Student: The target is a PqqD family protein: MENEIIPIRVEIEWRHLESGNVIIFQKKKLSRIEEKIANILNAPKKVKRELDEMNSKLWLLMDGSNTLLEIVNEMENTFTEQIIPANERVVKSIGNFVNLGLVRIVKSGIVPDRDIKSIE

The starting minibinder is: QSLLSRPEAERAALAEVPRMARAAAQARDPEERLTILGREVAKFSDPTLRALLNRVLVGRPRIVFN

The predicted pose of the binder on its target:
Amino acid sequence: MENEIIPIRVEIEWRHLESGNVIIFQKKKLSRIEEKIANILNAPKKVKRELDEMNSKLWLLMDGSNTLLEIVNEMENTFTEQIIPANERVVKSIGNFVNLGLVRIVKSGIVPDRDIKSIE
Amino acid sequence: QSLLSRPEAERAALAEVPRMARAAAQARDPEERLTILGREVAKFSDPTLRALLNRVLVGRPRIVFN
């Protein structure tokens, strides 16, 4: 099931920091009254979300070319014991990105069974 | 615990804005201003009101992998 899911970052401004980590610039979704309050208080109109190292790698992998399974495998290969249990933690982190409106989930559809293990 | 509705929290926030703006008036720069405003938000007991104002004020959150 997870190998049929493609998490994809939304089209949004982001940059590499000099550390190599990612920072994302997200416009706030405020109601009319919240915008009034923000204007009076001089609150920022954008959120600058700084990602740690693992989230930065995860963000970069979500470019539309990788399934969830491929992402989990690559994260585990990169961070090894640091990310255990990788599947649960990666899925939780992707869920957080979805809740923030930064990632969308695309299902590749029902793909006929491609038995990669039988090719070995 | 008193939970305001979303419209009630918006009205309560508007009522507090002049006092909050005065509390932050002496800030030297935008970062200090947001710090002062964050302290004022922490003083409210209602969680709906605090969440609303935190959403309005948030600038540079860190997302930490868990």
């Amino acid at each position: 099931m997870e190998n049929e899911i493609i998490p994809i970052r939304v089209e949004i401004e982001w940059r590499h920091l000099e550390s190599g980590n990612v920072i994302i610039f997200q416009k706030k979704k405020l109601s009319r009254i919240e915008e009034k309050i923000a204007n009076i208080l001089n609150a920022p109109k954008k959120v600058k979300r700084e990602l740690d190292e693992m989230n930065s790698k995860l963000w970069l992998l979500m470019d539309g070319s990788n399934t969830l399974l491929e992402i989990v495998n690559e994260m585990e290969n990169t961070f090894t014991e640091q990310i255990i249990p990788a599947n649960e933690r990666v899925v939780k982190s992707i869920g957080n990105f979805v809740n923030l409106g930064l990632v969308r989930i695309v299902k590749s559809g029902i793909v006929p069974d491609r038995d990669i293990k039988s090719i070995e | 615990q008193s939970l305001l509705s979303r419209p009630e929290a918006e009205r309560a926030a508007l009522a507090e804005v002049p006092r909050m703006a005065r509390a932050a008036a002496q800030a030297r720069d935008p970062e200090e201003r947001l710090t002062i405003l964050g302290r004022e938000v922490a003083k409210f007991s209602d969680p709906t009101l605090r969440a609303l104002l935190n959403r309005v004020l948030v600038g540079r959150p860190r997302i930490v992998f868990n």

Every structure and binding outcome discussed here is a computational prediction, not a measurement.

What does the first trial, Arg55Pro/Arg62Thr, do?

Tutor: The predicted effect is strongly negative. In the binder's third helix, Arg55 forms a salt bridge with target Glu34 and a hydrogen bond to the backbone of target Lys29. Proline makes neither and may strain the helix. Position 62 only grazes the target either way, so proline is the likelier cause.

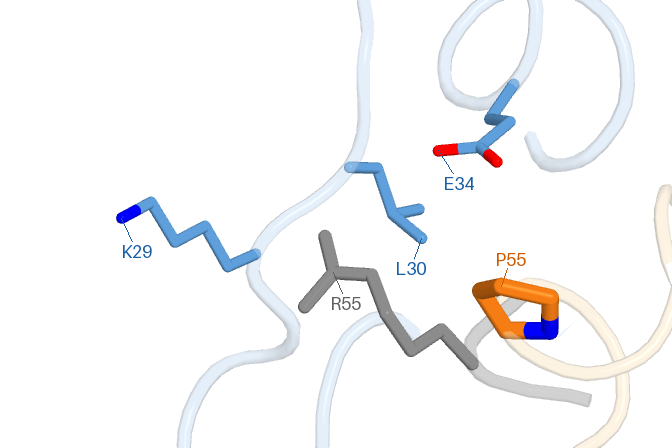
Arg55Pro is shown with the old side chain in gray, the new in orange, and target Lys29, Leu30 and Glu34 in blue. In every panel, a dashed line is a polar contact in that particular model; the description keeps to bonds found in a majority of the models.

Student: Back on the parent sequence, what about Arg55Leu/Ile63Asn?

Tutor: This pair is predicted to be very harmful. Leu55 touches target Leu30 but loses arginine's polar bonds. In the binder's strand, Ile63 lies against target Arg49 and Leu51 and pairs its backbone with Glu50 and Asp52. Asparagine gives up that arrangement, although it hydrogen-bonds to target Asp52 and Asn55. Either change could be responsible.

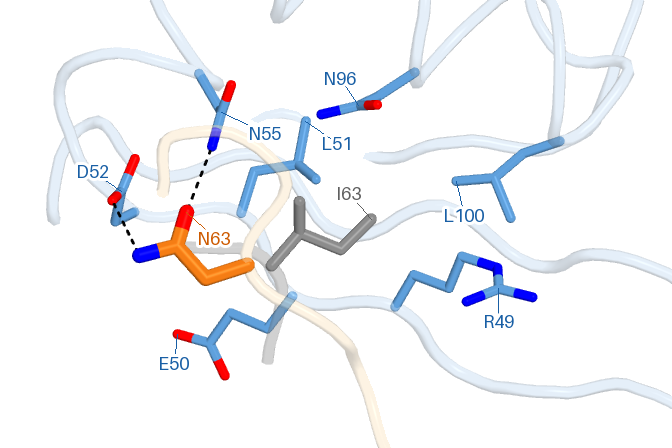
Ile63Asn is shown with target residues including Arg49, Leu51, Asp52 and Asn55.

Student: How does Leu57Tyr/Arg60Lys fare?

Tutor: Its predicted effect is strongly negative, and the local contacts do not explain why. Position 57, ending the third helix, still only brushes the target, and strand position 60 still rests against target Lys48. Elsewhere, binder Leu14 and Leu52 lose contact with target Ile33 and Glu34, respectively.

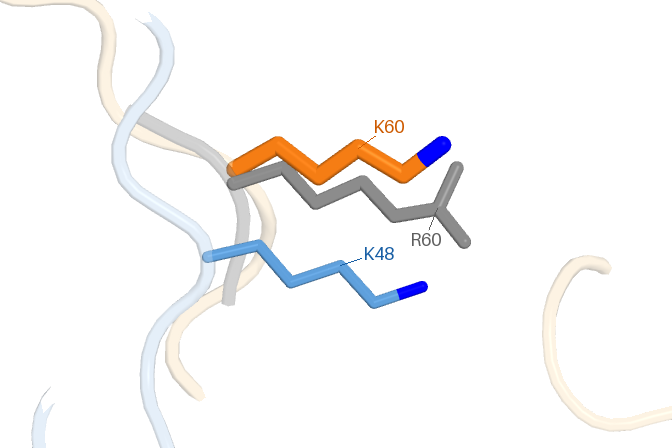
Arg60Lys appears beside target Lys48.

Student: And Ala21Trp, in the first helix?

Tutor: It is predicted to be harmless, without benefit, so the parent sequence stays. Alanine scarcely reaches target Leu41, whereas tryptophan leans on Ile40. However, binder Arg55 loses its hydrogen bond to target Lys29, which may offset the gain.

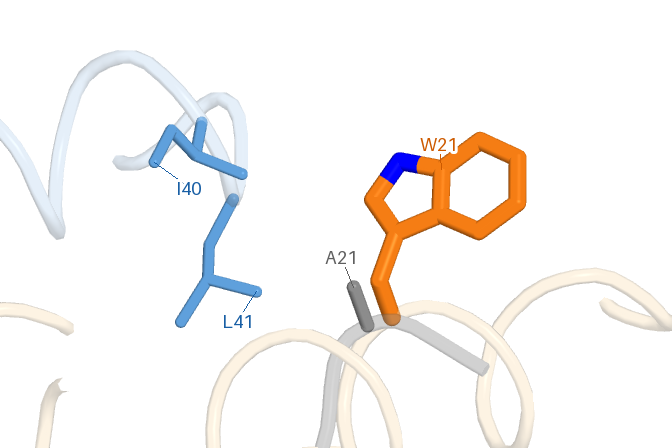
Ala21Trp appears with target Ile40 and Leu41.

Student: What happens with Glu10Arg/Phe65Tyr?

Tutor: The predicted effect is sharply negative. Glu10, in the first helix, hydrogen-bonds to target Ser31 and touches Ile33, while arginine finds no stable partner. Phe65, in the binder's tail, nestles among target Met54, Asn55, Met75, Ile83, Arg89, Val90 and Ser93. Tyrosine here merely skims target Asp52 and Asn55, so both positions lose their hold.

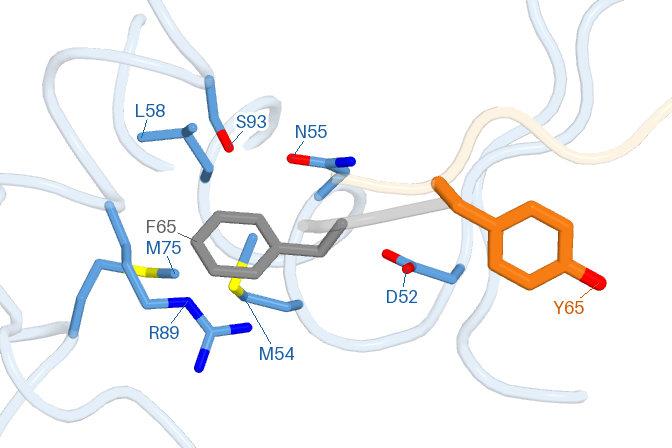
Phe65Tyr is shown with target residues including Asp52, Met54, Asn55 and Met75.

Student: What about Ala21Arg/Ile63Val?

Tutor: The pair is predicted to be helpful, and both changes enter the parent sequence. Arg21 only brushes target Ile40 and Leu41. Valine, branched and well suited to strands, keeps isoleucine's packing and backbone pairing. Elsewhere, binder Arg55 gains a backbone hydrogen bond to target Lys28, and binder Val58 meets target Val47. The fit may be closer, but neither change can be credited alone.

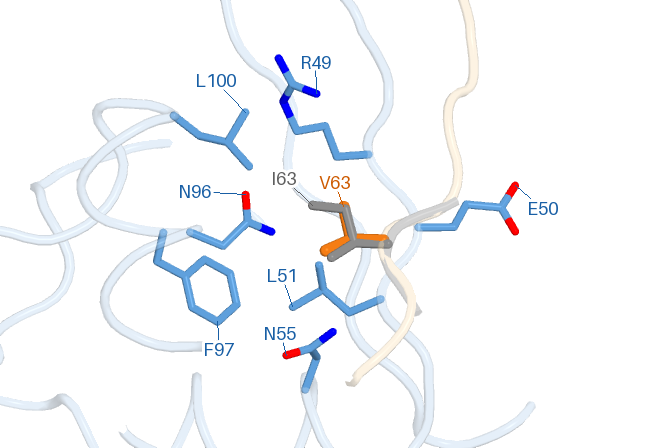
Ile63Val is shown with target residues including Arg49, Glu50, Leu51 and Leu100.

Student: How does Ala13Asp/Leu14Ser compare with that new parent sequence?

Tutor: It is predicted to be harmful. Binder Leu14 lies against target Ile33 and Ile37, and binder Ala13 just reaches Ile37. Neither replacement holds a contact, and the salt bridge from binder Arg6 to target Glu34 disappears. Polar side chains probably suit this greasy helix face poorly.

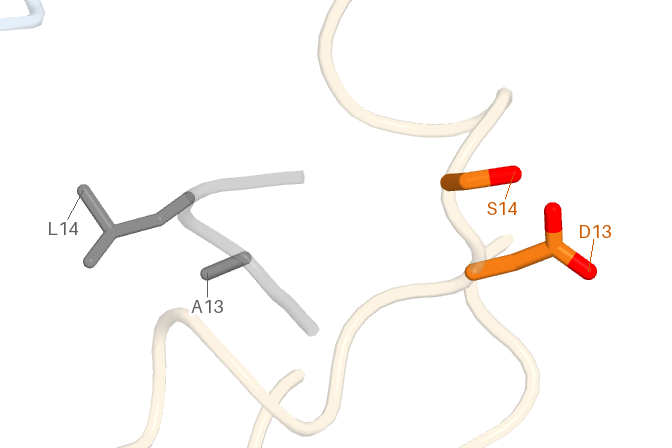
Ala13Asp/Leu14Ser is shown with the old binder superimposed on the new pose.

Student: And Leu57Phe/Phe65Ile?

Tutor: Here the predicted effect is strongly negative. Phe57 gains packing against target Leu41 and Ala43, but Ile65 loses the pocket that phenylalanine fills, only grazing target Asp52 and Asn55. That loss plausibly outweighs the gain, though the trial does not separate them.

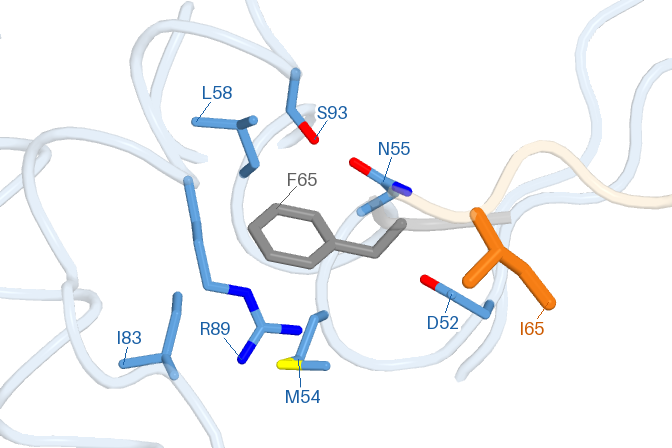
Phe65Ile is shown with target residues including Asp52, Met54, Asn55 and Ile83.

Student: What does Phe65Tyr do by itself?

Tutor: Alone, it is predicted to be harmful. The ring still meets target Met54 and Ile83 but loses Met75, Arg89 and Val90. Backbone pairing between binder Pro61 and target Glu50 also goes. The added hydroxyl probably fits badly in this largely hydrophobic pocket.

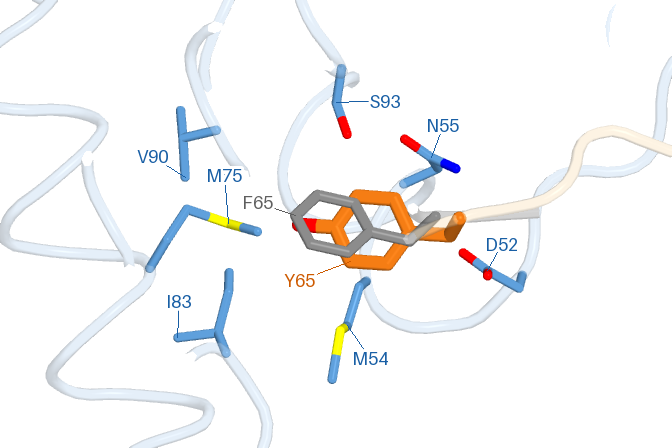
Phe65Tyr appears with target residues including Met54, Met75, Ile83 and Val90.

Student: What about its neighbor, with Asn66Gln?

Tutor: The predicted effect is positive, and Gln66 joins the parent sequence. At the binder's C-terminus, asparagine makes only glancing contact with target Arg89, Lys92 and Ser93. Glutamine settles against Lys92 and Ser93, and its backbone hydrogen-bonds to Ser93. Its extra methylene may supply the needed reach.

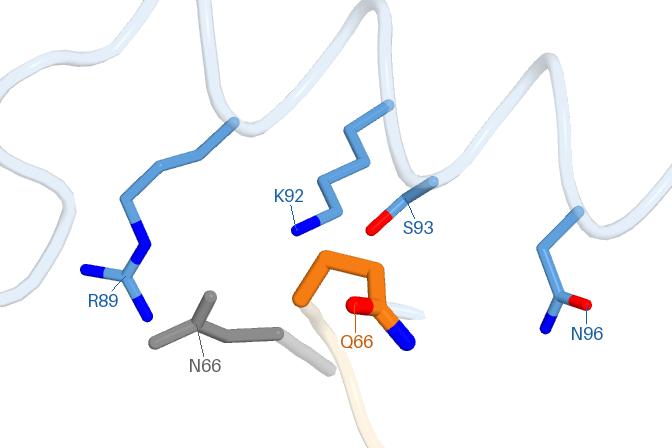
Asn66Gln appears with target Arg89, Lys92, Ser93 and Asn96.

Student: How does Val64Thr turn out?

Tutor: Its predicted effect is neutral, so valine stays. These similarly shaped side chains both just skim target Asp52 and Asn55, which may explain why this loop position tolerates a hydroxyl.

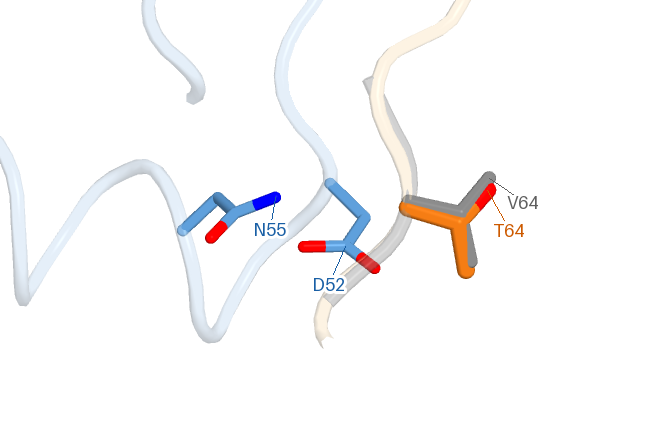
Val64Thr is shown beside target Asp52 and Asn55.

Student: And Arg62Lys?

Tutor: That change is predicted to be harmless, but it is not carried forward. It preserves the positive charge at a strand position where either residue has only faint contact with target Glu50.

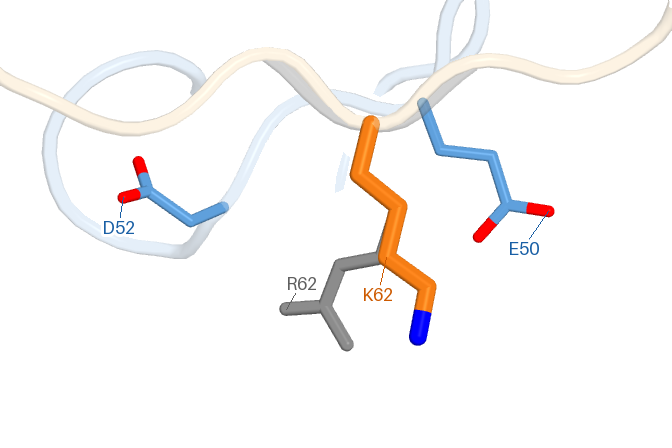
Arg62Lys appears with target Glu50 and Asp52.

Student: What comes of Glu10Leu/Met20Leu?

Tutor: The predicted effect is about neutral, leaving the parent sequence unchanged. In the first helix, Leu10 still touches target Ile33, and Leu20 still touches target Leu41. Leucine seems an adequate substitute at both, although some packing elsewhere against target Leu41 and Glu34 is lost.

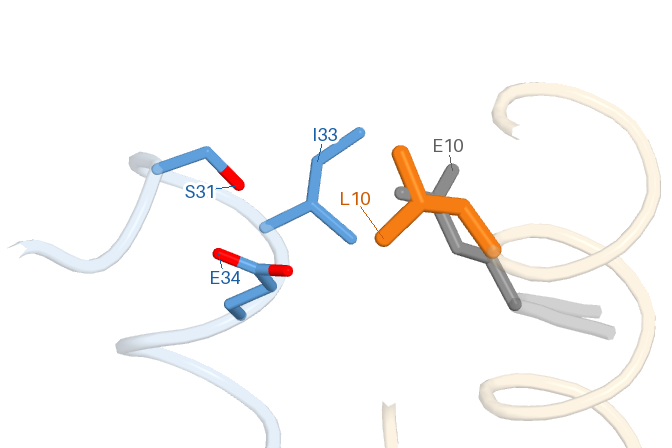
Glu10Leu is shown with target Ser31, Ile33 and Glu34.

Student: How about Val17Ala/Pro61Gln?

Tutor: Together they are predicted to be helpful, and both are kept. In the first helix, Ala17 gives up target Ile37 but retains Ile40 and Leu41, while binder Ala13 now settles against Ile37. In the strand, Gln61 keeps the pairing with target Glu50, adds backbone pairing with Lys48 and hydrogen-bonds to Arg49. Unlike proline, glutamine has a backbone NH to donate, which plausibly helps, though neither change is tested alone.

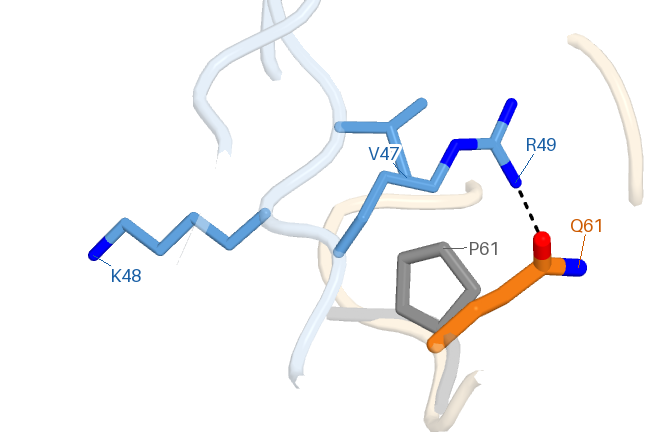
Pro61Gln appears with target Val47, Lys48 and Arg49.

Student: What does Phe65Val do from there?

Tutor: Its predicted effect is negative. Valine keeps the backbone hydrogen bond to target Asp52, but of the pocket residues it touches only Met54, and binder Gln66 loses its bond to target Ser93. Valine is probably too small to fill a site that suits phenylalanine's flat, nonpolar ring.

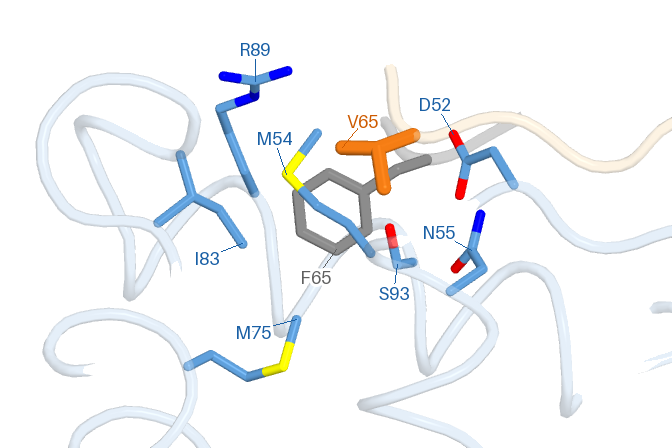
Phe65Val is shown with target residues including Asp52, Met54, Met75 and Ile83.

Student: And how does Ala17Phe fare?

Tutor: It is predicted to be very harmful, so alanine stays. The ring reaches target Ile37 and keeps Ile40 but loses Leu41. Binder Arg6, Ala13 and Leu14 lose their respective contacts with target Glu34, Ile37 and Lys36, suggesting that the bulk displaces the first helix.

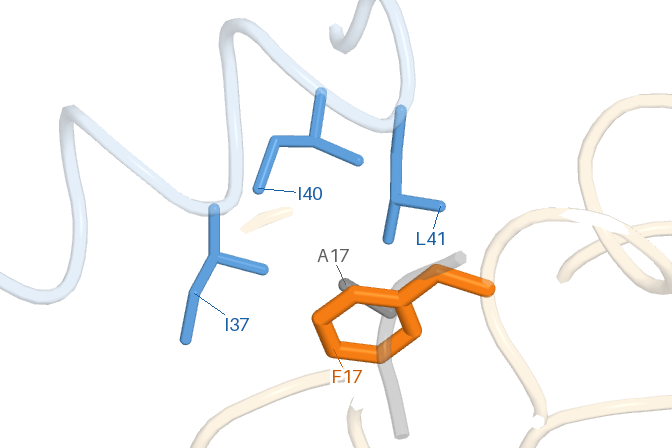
Ala17Phe appears with target Ile37, Ile40 and Leu41.

Student: Which design comes out best overall?

Tutor: It carries Val17Ala/Ala21Arg/Pro61Gln/Ile63Val/Asn66Gln, with a strongly positive predicted effect relative to the start: QSLLSRPEAERAALAEAPRMRRAAAQARDPEERLTILGREVAKFSDPTLRALLNRVLVGRQRVVFQ

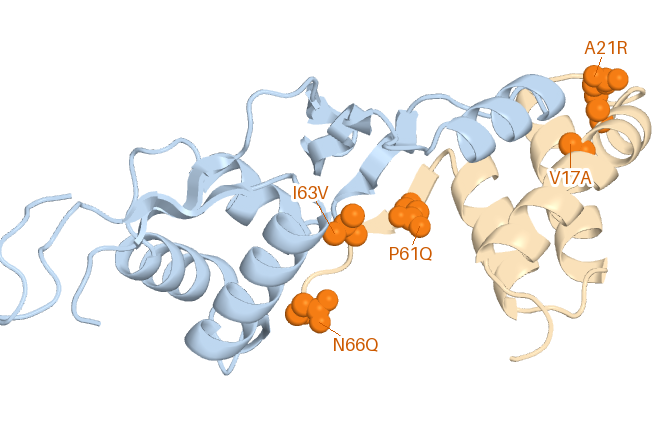
The final complex shows the target in pale blue, the binder in pale orange and the changed side chains as orange spheres.

Student: What does this target want from a binder?

Tutor: The predictions favor phenylalanine at binder position 65, filling the pocket around target Met54, Met75 and Val90, followed by glutamine at 66. They favor a strand paired with target Lys48, Glu50 and Asp52, with glutamine at 61 and a branched hydrophobic residue at 63. Against the target helix bearing Ile37, Ile40 and Leu41, they favor leucine at 14 and a small side chain at 17, while binder Arg55 pairs with target Glu34.

The clearest things to avoid are tyrosine or valine at 65 and a bulky ring at 17. Paired changes also argue against removing Arg55 or placing polar residues at 13, 14 or 63.